The target is the antitoxin component of a toxin-antitoxin system, an Xre family protein.

Target sequence: MTNTKLLREKIEASGLKLAYIASQLWISPKALTMKIENQTQFKAAEIKRLSEILGIETAEEREQIFLS

Starting nanobody, numbered sequentially along the chain: QVQLQESGGGLVQAGGSLRLSCAASGGTFSLYTYAWFRQAPGKAREFAAGILSLIGSTDYEDSVKGRFTISRDNAKNTMYLQMNSLKPEDTAVYYCAAVSGAYGNLGSPNVPYKYWGKGTQVTVSS

In silico complex, binder last:
């Protein structure tokens, strides 16, 4: 389960557009929104790449956001 | 843990040029945001220029636009600041800074720059 609140806070703090993030994950902005809202799940590769983009460095923080 | 080391500072006459280097070790250089900050005597430290190493996009403080150019060499884990047309107002200690991740505005106070070098003095005489 993705913590939608924490993930949206991270995205807002970065100042990055959702369309940019979606392009870096090789998905549409609509697909990204569905994953953020727990309508679909992030793939493992997407979690890794999103963590790199958002500076989520530790396993503890990654678990808090993506395995809540 | 990222360690940062600045070099290239010195004394230069107004109108002159200097090139600063920031060598980074630790972490994956290409996944970090890097910036140069400067602190003039009696003033707060301020953002001068930043680069997102992943794609090479850059941001500059208005007072240095057109005179300063930030760049990086991912193979050497090094960021550079080329400073041209230097003015006495550019006199400051210049600090290299870094943070993991990407940001849309590299000079924003919301960017949590975590790693800092010790600084290098740049003095521009009239």
């Amino acid at each position: 389960m993705t913590n939608t609140k924490l993930l949206r806070e991270k995205i807002e703090a970065s100042g990055l557009k959702l369309a940019y993030i979606a392009s870096q994950l090789w998905i549409s902005p609509k697909a990204l929104t569905m994953k953020i809202e727990n309508q679909t799940q992030f793939k493992a590769a997407e979690i890794k790449r999103l963590s790199e983009i958002l500076g989520i460095e530790t396993a503890e923080e990654r678990e808090q956001i993506f395995l809540s | 843990q990222v360690q940062l080391q600045e070099s290239g500072g010195g004394l230069v006459q107004a109108g002159g040029s200097l090139r600063l280097s920031c060598a980074a070790s630790g972490g994956t250089f290409s996944l970090y945001t890097y910036a140069w900050f400067r602190q003039a005597p009696g003033k707060a430290r301020e953002f001068a220029a930043g680069i997102l190493s992943l794609i090479g996009s850059t941001d500059y403080e208005d007072s240095v636009k057109g005179r300063f150019t930030i760049s990086r060499d991912n193979a050497k884990n090094t960021m550079y600041l080329q400073m041209n047309s230097l003015k006495p107002e550019d006199t400051a200690v210049y600090y290299c800074a870094a943070v993991s991740g990407a940001y849309g505005n590299l000079g924003s106070p919301n960017v949590p720059y975590k790693y800092w070098g010790k600084g290098t003095q740049v003095t521009v005489s009239s």

All structures here are predicted, and every verdict on binding is computed from their interfaces rather than measured.

The first mutant of the nanobody is Tyr32Phe + Leu54Met + Gly107Arg. In CDR1, Tyr32 hydrogen-bonds to target Glu57; in CDR2, Leu54 rests against target Arg49; in CDR3, Gly107 has no stable contact. Predicted affinity rises sharply, and this becomes the baseline. The nanobody shifts, bringing Met54 onto target Ile53, Ile55 onto target Leu16, and Ala102 onto target Ser14 and Leu16. Phe32 and Arg107 make no lasting contact, and Ser100 and Tyr103 loosen. Better burial of the target's nonpolar side chains probably outweighs the lost hydrogen bond.

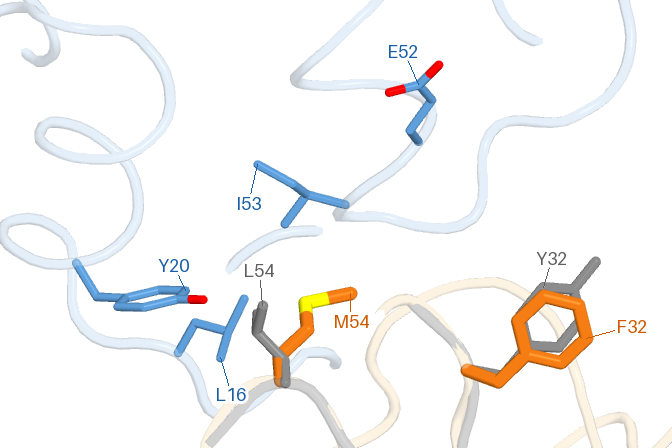
Leu54Met and Tyr32Phe near target Leu16, Tyr20, Glu52 and Ile53, with the old binder overlaid on the new pose, old side chains gray, new ones orange and target residues blue. Only one of the repeated predictions is pictured each time, with dashes for its possible hydrogen bonds; the text counts only contacts that most of the models share.

Met54Leu + Ser100Arg changes the methionine lying on target Ile53 and a CDR3 serine that grazes target Glu52, Gly55 and Glu57. The pair is predicted to diminish binding greatly. Leu54 lies against target Tyr20 instead, and Arg100 meets target Glu57 without a salt bridge. Arginine may be too bulky here, though either replacement could be responsible.

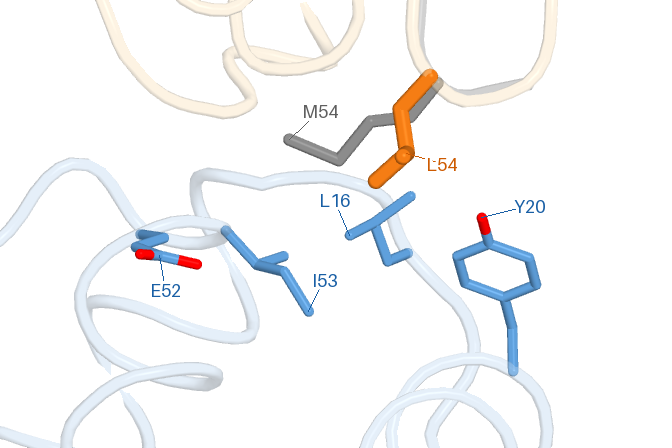
Met54Leu beside target Leu16, Tyr20, Glu52 and Ile53.

In Leu31Lys + Ile55Met + Ala102His, the original Leu31 only brushes target Arg49 and Glu52, while Ile55 sits on target Leu16 and Tyr20. Ala102 touches target Ser14 and Leu16 and forms a backbone hydrogen bond with target Ile53. Predicted affinity falls steeply, and no reliable docked arrangement emerges. Histidine may not fit where alanine lets the two backbones meet.

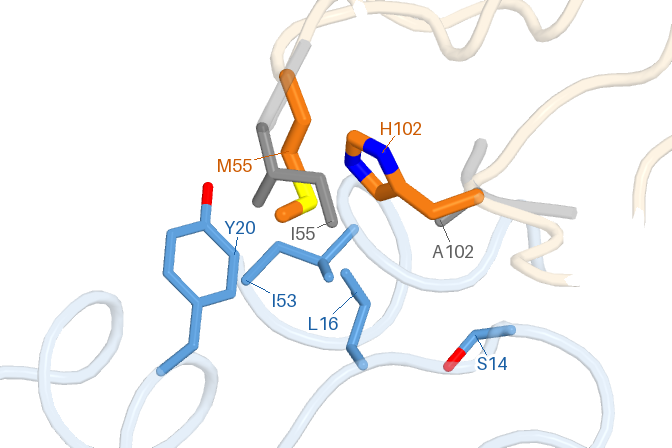
Ala102His and Ile55Met with target Ser14, Leu16, Tyr20 and Ile53.

Leu31Trp + Leu52Phe + Gly104Met again alters the lightly engaged Leu31. CDR2's Leu52 skims target Ser14 and Leu16, and Gly104 hydrogen-bonds, backbone to backbone, with target Ala13 and Ser14. The combination is predicted to be harmful. Trp31 spreads across target Tyr20, Gln24, Glu52 and Ile53, Phe52 disengages, and Met104 covers target Ser14 through Leu16 but loses the Ala13 bond. Binder Met54, Ile55 and Ala102 all give up packing, suggesting that the added bulk displaces more useful contacts.

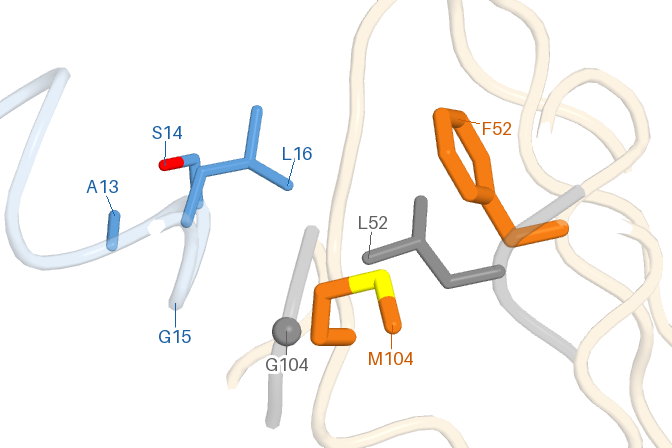
Gly104Met and Leu52Phe near target Ala13, Ser14, Gly15 and Leu16.

Leu31Glu + Gly101Ala + Tyr103Val replaces residues with only glancing contacts: Leu31 near target Arg49 and Glu52, Gly101 along target Glu52 through Gly55, and Tyr103 around target Lys10, Ala13, Ser14, Leu54 and Gly55. Predicted affinity falls a long way, leaving the pose uncertain. Glu31 might repel target Glu52, or the methyl group of Ala101 might crowd the target's backbone.

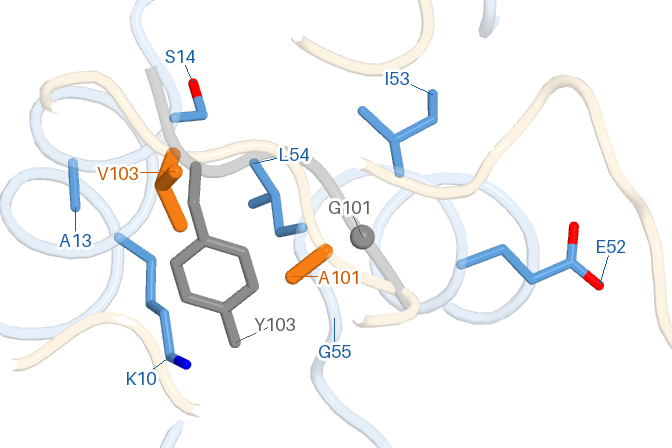
Tyr103Val and Gly101Ala, placed on the earlier pose, by target Lys10, Ala13, Ser14 and Glu52 through Gly55.

Ser30Gly + Gly56Asp changes a CDR1 and a CDR2 residue, neither in steady touch with the target. This mutant is predicted to boost binding and becomes the baseline. The Gly30 backbone hydrogen-bonds to target Glu52, binder Phe29 settles on the same glutamate, and Phe32 reaches target Glu52 and Ile53. Asp56 has no stable partner. Glycine's flexibility plausibly lets CDR1 move closer, although it is not tested alone.

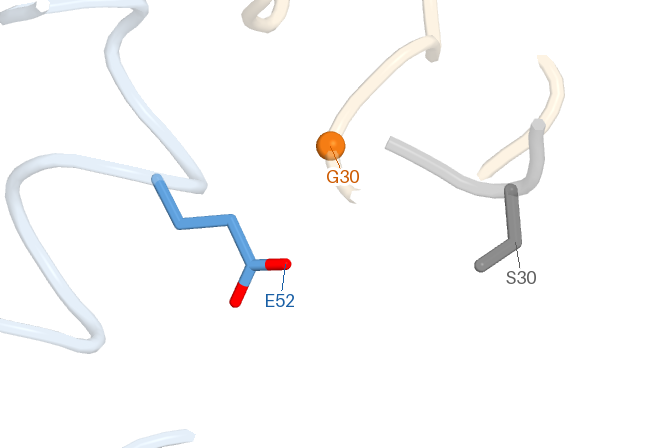
Ser30Gly near target Glu52, with the old binder overlaid on the new pose.

Next comes Met54Tyr + Ser100Tyr + Gly104Tyr. Met54 now lies among target Tyr20, Gln24 and Ile53, its backbone hydrogen-bonded to Tyr20. Ser100 hydrogen-bonds to target Glu57, and Gly104 to the backbone of target Ala13 and Ser14. The tyrosines are predicted to be very harmful, and the complex cannot be modelled with confidence. Their rings probably demand more room than these close contacts allow.

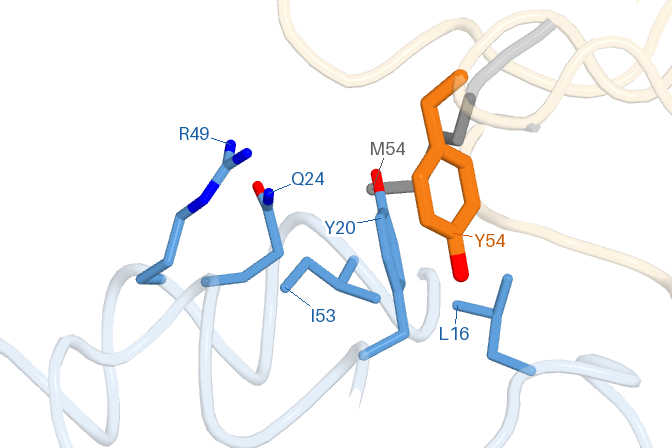
Met54Tyr, placed on the earlier pose, among target Leu16, Tyr20, Gln24, Arg49 and Ile53.

Met54Leu + Tyr103Arg exchanges that same methionine and the tyrosine skirting target Lys10, Ala13, Ser14 and Leu54. Predicted affinity falls. Leu54 retains target Tyr20 and Ile53 but loses Gln24 and the hydrogen bond, while Arg103 brushes only target Ala13 and Ser14. Thinner coverage at either site could account for the decline.

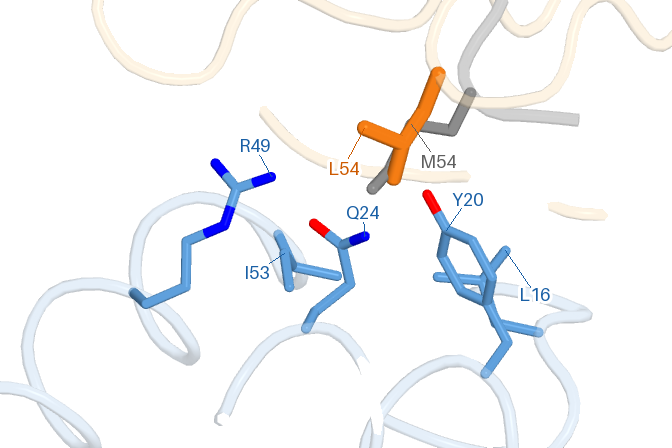
Met54Leu among target Leu16, Tyr20, Gln24, Arg49 and Ile53.

With Ile55Leu + Tyr103Phe, the residues replaced are the isoleucine bridging target Leu16 and Tyr20 and, again, the lightly touching Tyr103. These conservative replacements are predicted to diminish binding severely. Leu55 keeps target Leu16 but lets go of Tyr20, and Phe103 grazes only target Ala13 and Ser14. Isoleucine's particular branching may be what lets it reach both partners.

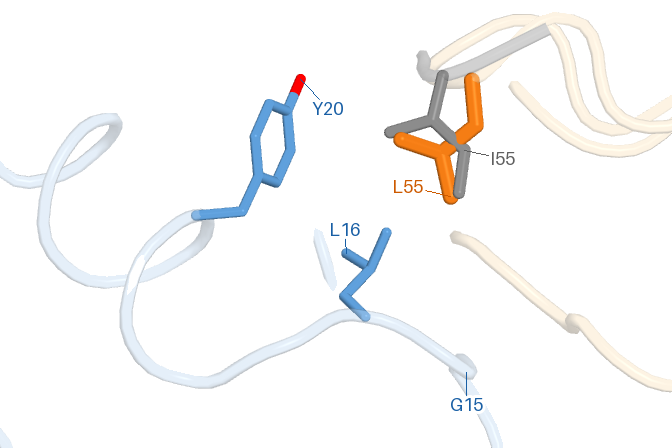
Ile55Leu beside target Gly15, Leu16 and Tyr20.

Gly30Ala + Phe32Pro acts on CDR1, where the Gly30 backbone bonds to target Glu52 and Phe32 leans on target Glu52 and Ile53. A large fall in predicted affinity follows, with no dependable binding mode. Both replacements restrict the backbone, and proline also removes the aromatic ring, so the loop may no longer lie against the target helix.

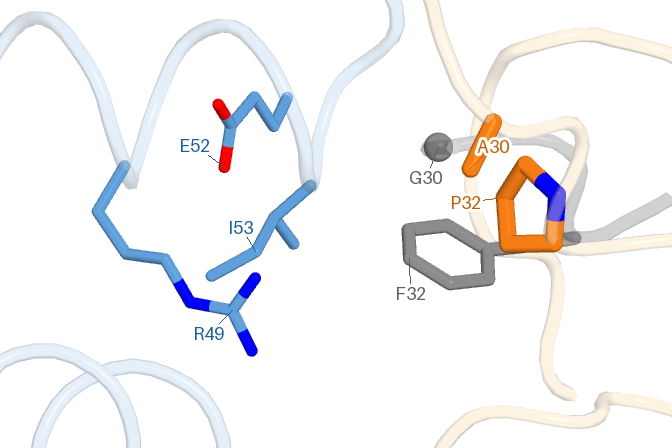
Phe32Pro and Gly30Ala near target Arg49, Glu52 and Ile53.

In Phe29Lys + Ser100Asn, the outgoing phenylalanine rests on target Glu52 and the serine hydrogen-bonds to target Glu57. The pair is predicted to be helpful and is carried forward as the baseline. Lys29 still lies on Glu52, and Asn100 touches Glu57 without the hydrogen bond. Lysine may suit these acidic surroundings, but no salt bridge appears, and the contacts do not explain the gain.

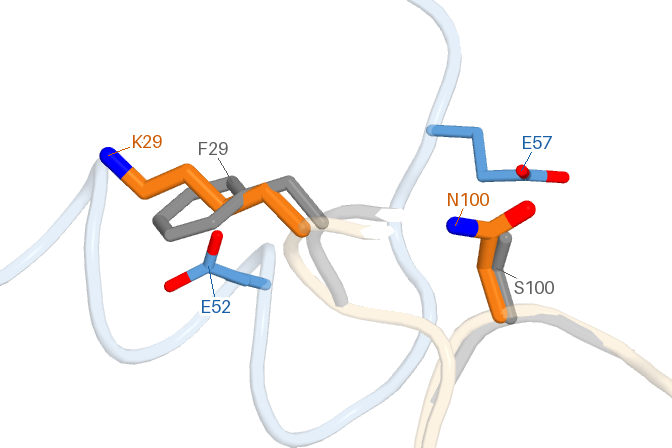
Ser100Asn and Phe29Lys with target Glu52 and Glu57.

Gly30Lys + Ile55Leu + Lys114Arg involves Gly30, now just grazing target Glu52, Ile55 on target Leu16 and Tyr20, and CDR3's Lys114, at the fringe of target Glu57. Predicted affinity falls heavily. Lys30 and Arg114 form salt bridges with target Glu52 and Glu57, respectively, but binder Lys29 and Phe32 come off Glu52, and Leu55 again loses Tyr20. The charge pairs apparently cannot make up for the lost packing.

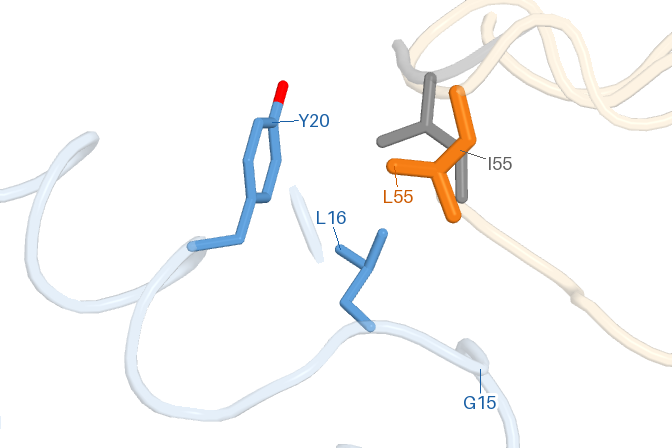
Ile55Leu next to target Gly15, Leu16 and Tyr20.

Phe32Pro + Tyr103Gln removes the ring on target Glu52 and Ile53, along with the one loosely spanning target Lys10, Ala13, Ser14, Leu54 and Gly55. It is predicted to be strongly harmful. Pro32 makes no lasting contact, Gln103 only skims target Ala13 and Ser14, and binder Lys29 leaves target Glu52. Asn100 gains a hydrogen bond to target Glu57, seemingly too little to offset the weakened CDR1 contacts.

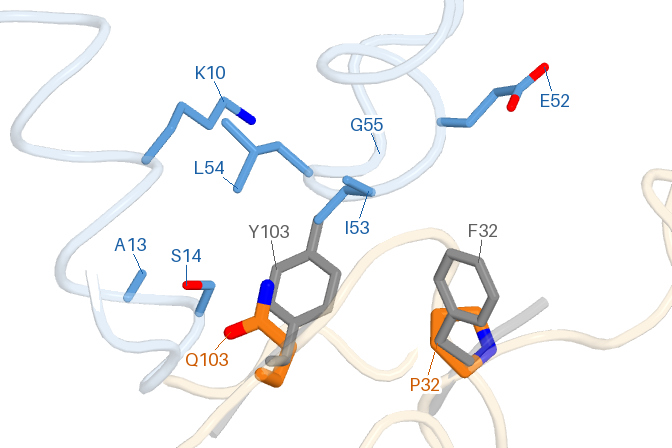
Tyr103Gln and Phe32Pro by target Lys10, Ala13, Ser14 and Glu52 through Gly55.

Lys29Ser + Met54Leu replaces the lysine on target Glu52 and the methionine against target Tyr20, Gln24 and Ile53. Predicted affinity is essentially unchanged, and the baseline stays. Ser29 hydrogen-bonds to target Glu52, while Leu54 makes only light contacts. The new bond may offset looser packing, or leucine may cost little, with its partners mainly responsible for the earlier declines.

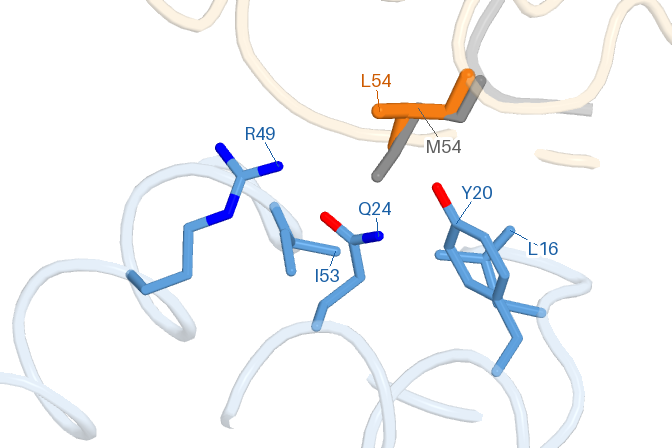
Met54Leu with target Leu16, Tyr20, Gln24, Arg49 and Ile53.

Ile55Val + Ala102Gly + Tyr103Phe trims Ile55 on target Leu16 and Tyr20, Ala102 on target Ser14 and Leu16, and the loosely placed Tyr103. This is predicted to diminish binding drastically, and no trustworthy pose results. Losing carbon atoms from both side chains that cover target Leu16 probably leaves that patch poorly filled.

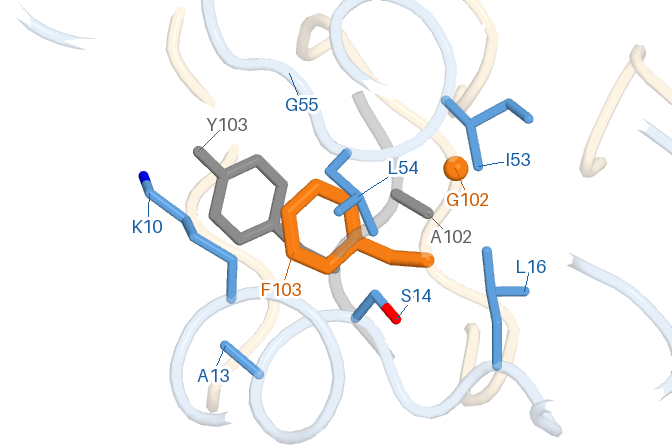
Ala102Gly and Tyr103Phe near target Lys10, Ala13, Ser14, Leu16, Ile53, Leu54 and Gly55.

Asn100Arg + Gly104Tyr changes the asparagine against target Glu57 and the glycine bonded to the backbone of target Ala13 and Ser14. Predicted affinity falls sharply. Arg100 forms a salt bridge with target Glu57, as does Lys29 with target Glu52. Tyr104 touches target Gly15 but loses the Ala13 bond, while Ile55 leaves target Leu16 and Ala102 leaves target Ser14. Gly104Met came with the same losses, suggesting that a large side chain here pries the interface open.

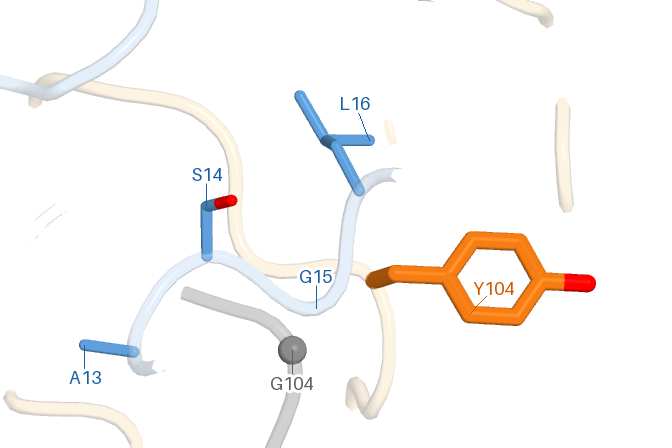
Gly104Tyr beside target Ala13, Ser14, Gly15 and Leu16.

The best design is the baseline carrying Phe29Lys + Ser30Gly + Tyr32Phe + Leu54Met + Gly56Asp + Ser100Asn + Gly107Arg. Its interface is modelled with confidence, and its predicted affinity is far above that of the starting nanobody.

Its sequence is: QVQLQESGGGLVQAGGSLRLSCAASGGTKGLFTYAWFRQAPGKAREFAAGILSMIDSTDYEDSVKGRFTISRDNAKNTMYLQMNSLKPEDTAVYYCAAVNGAYGNLRSPNVPYKYWGKGTQVTVSS

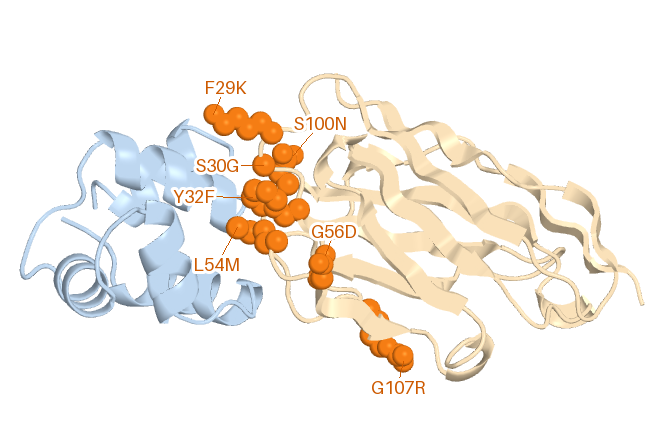
The whole final complex, with the target pale blue, the binder pale orange and side chains that differ from the start as orange spheres.

Although no replacement is tested alone, the predictions favor snug nonpolar packing on target Leu16, Tyr20 and Ile53. On the binder, that means isoleucine at 55, methionine at 54 (leucine is sometimes tolerated) and phenylalanine at 32. They favor small residues at Ala102 and Gly104, whose backbones bond to target Ile53 and to target Ala13 and Ser14, respectively. Near target Glu52 and Glu57, they favor a flexible Gly30, a polar residue at 29 and a compact polar one at 100. Binder Tyr103 is worth keeping despite its light contacts, since every mutant replacing it is predicted to bind less well. The things to avoid are proline at 32, bulk at 100, 102 or 104, and salt bridges gained at the expense of packing.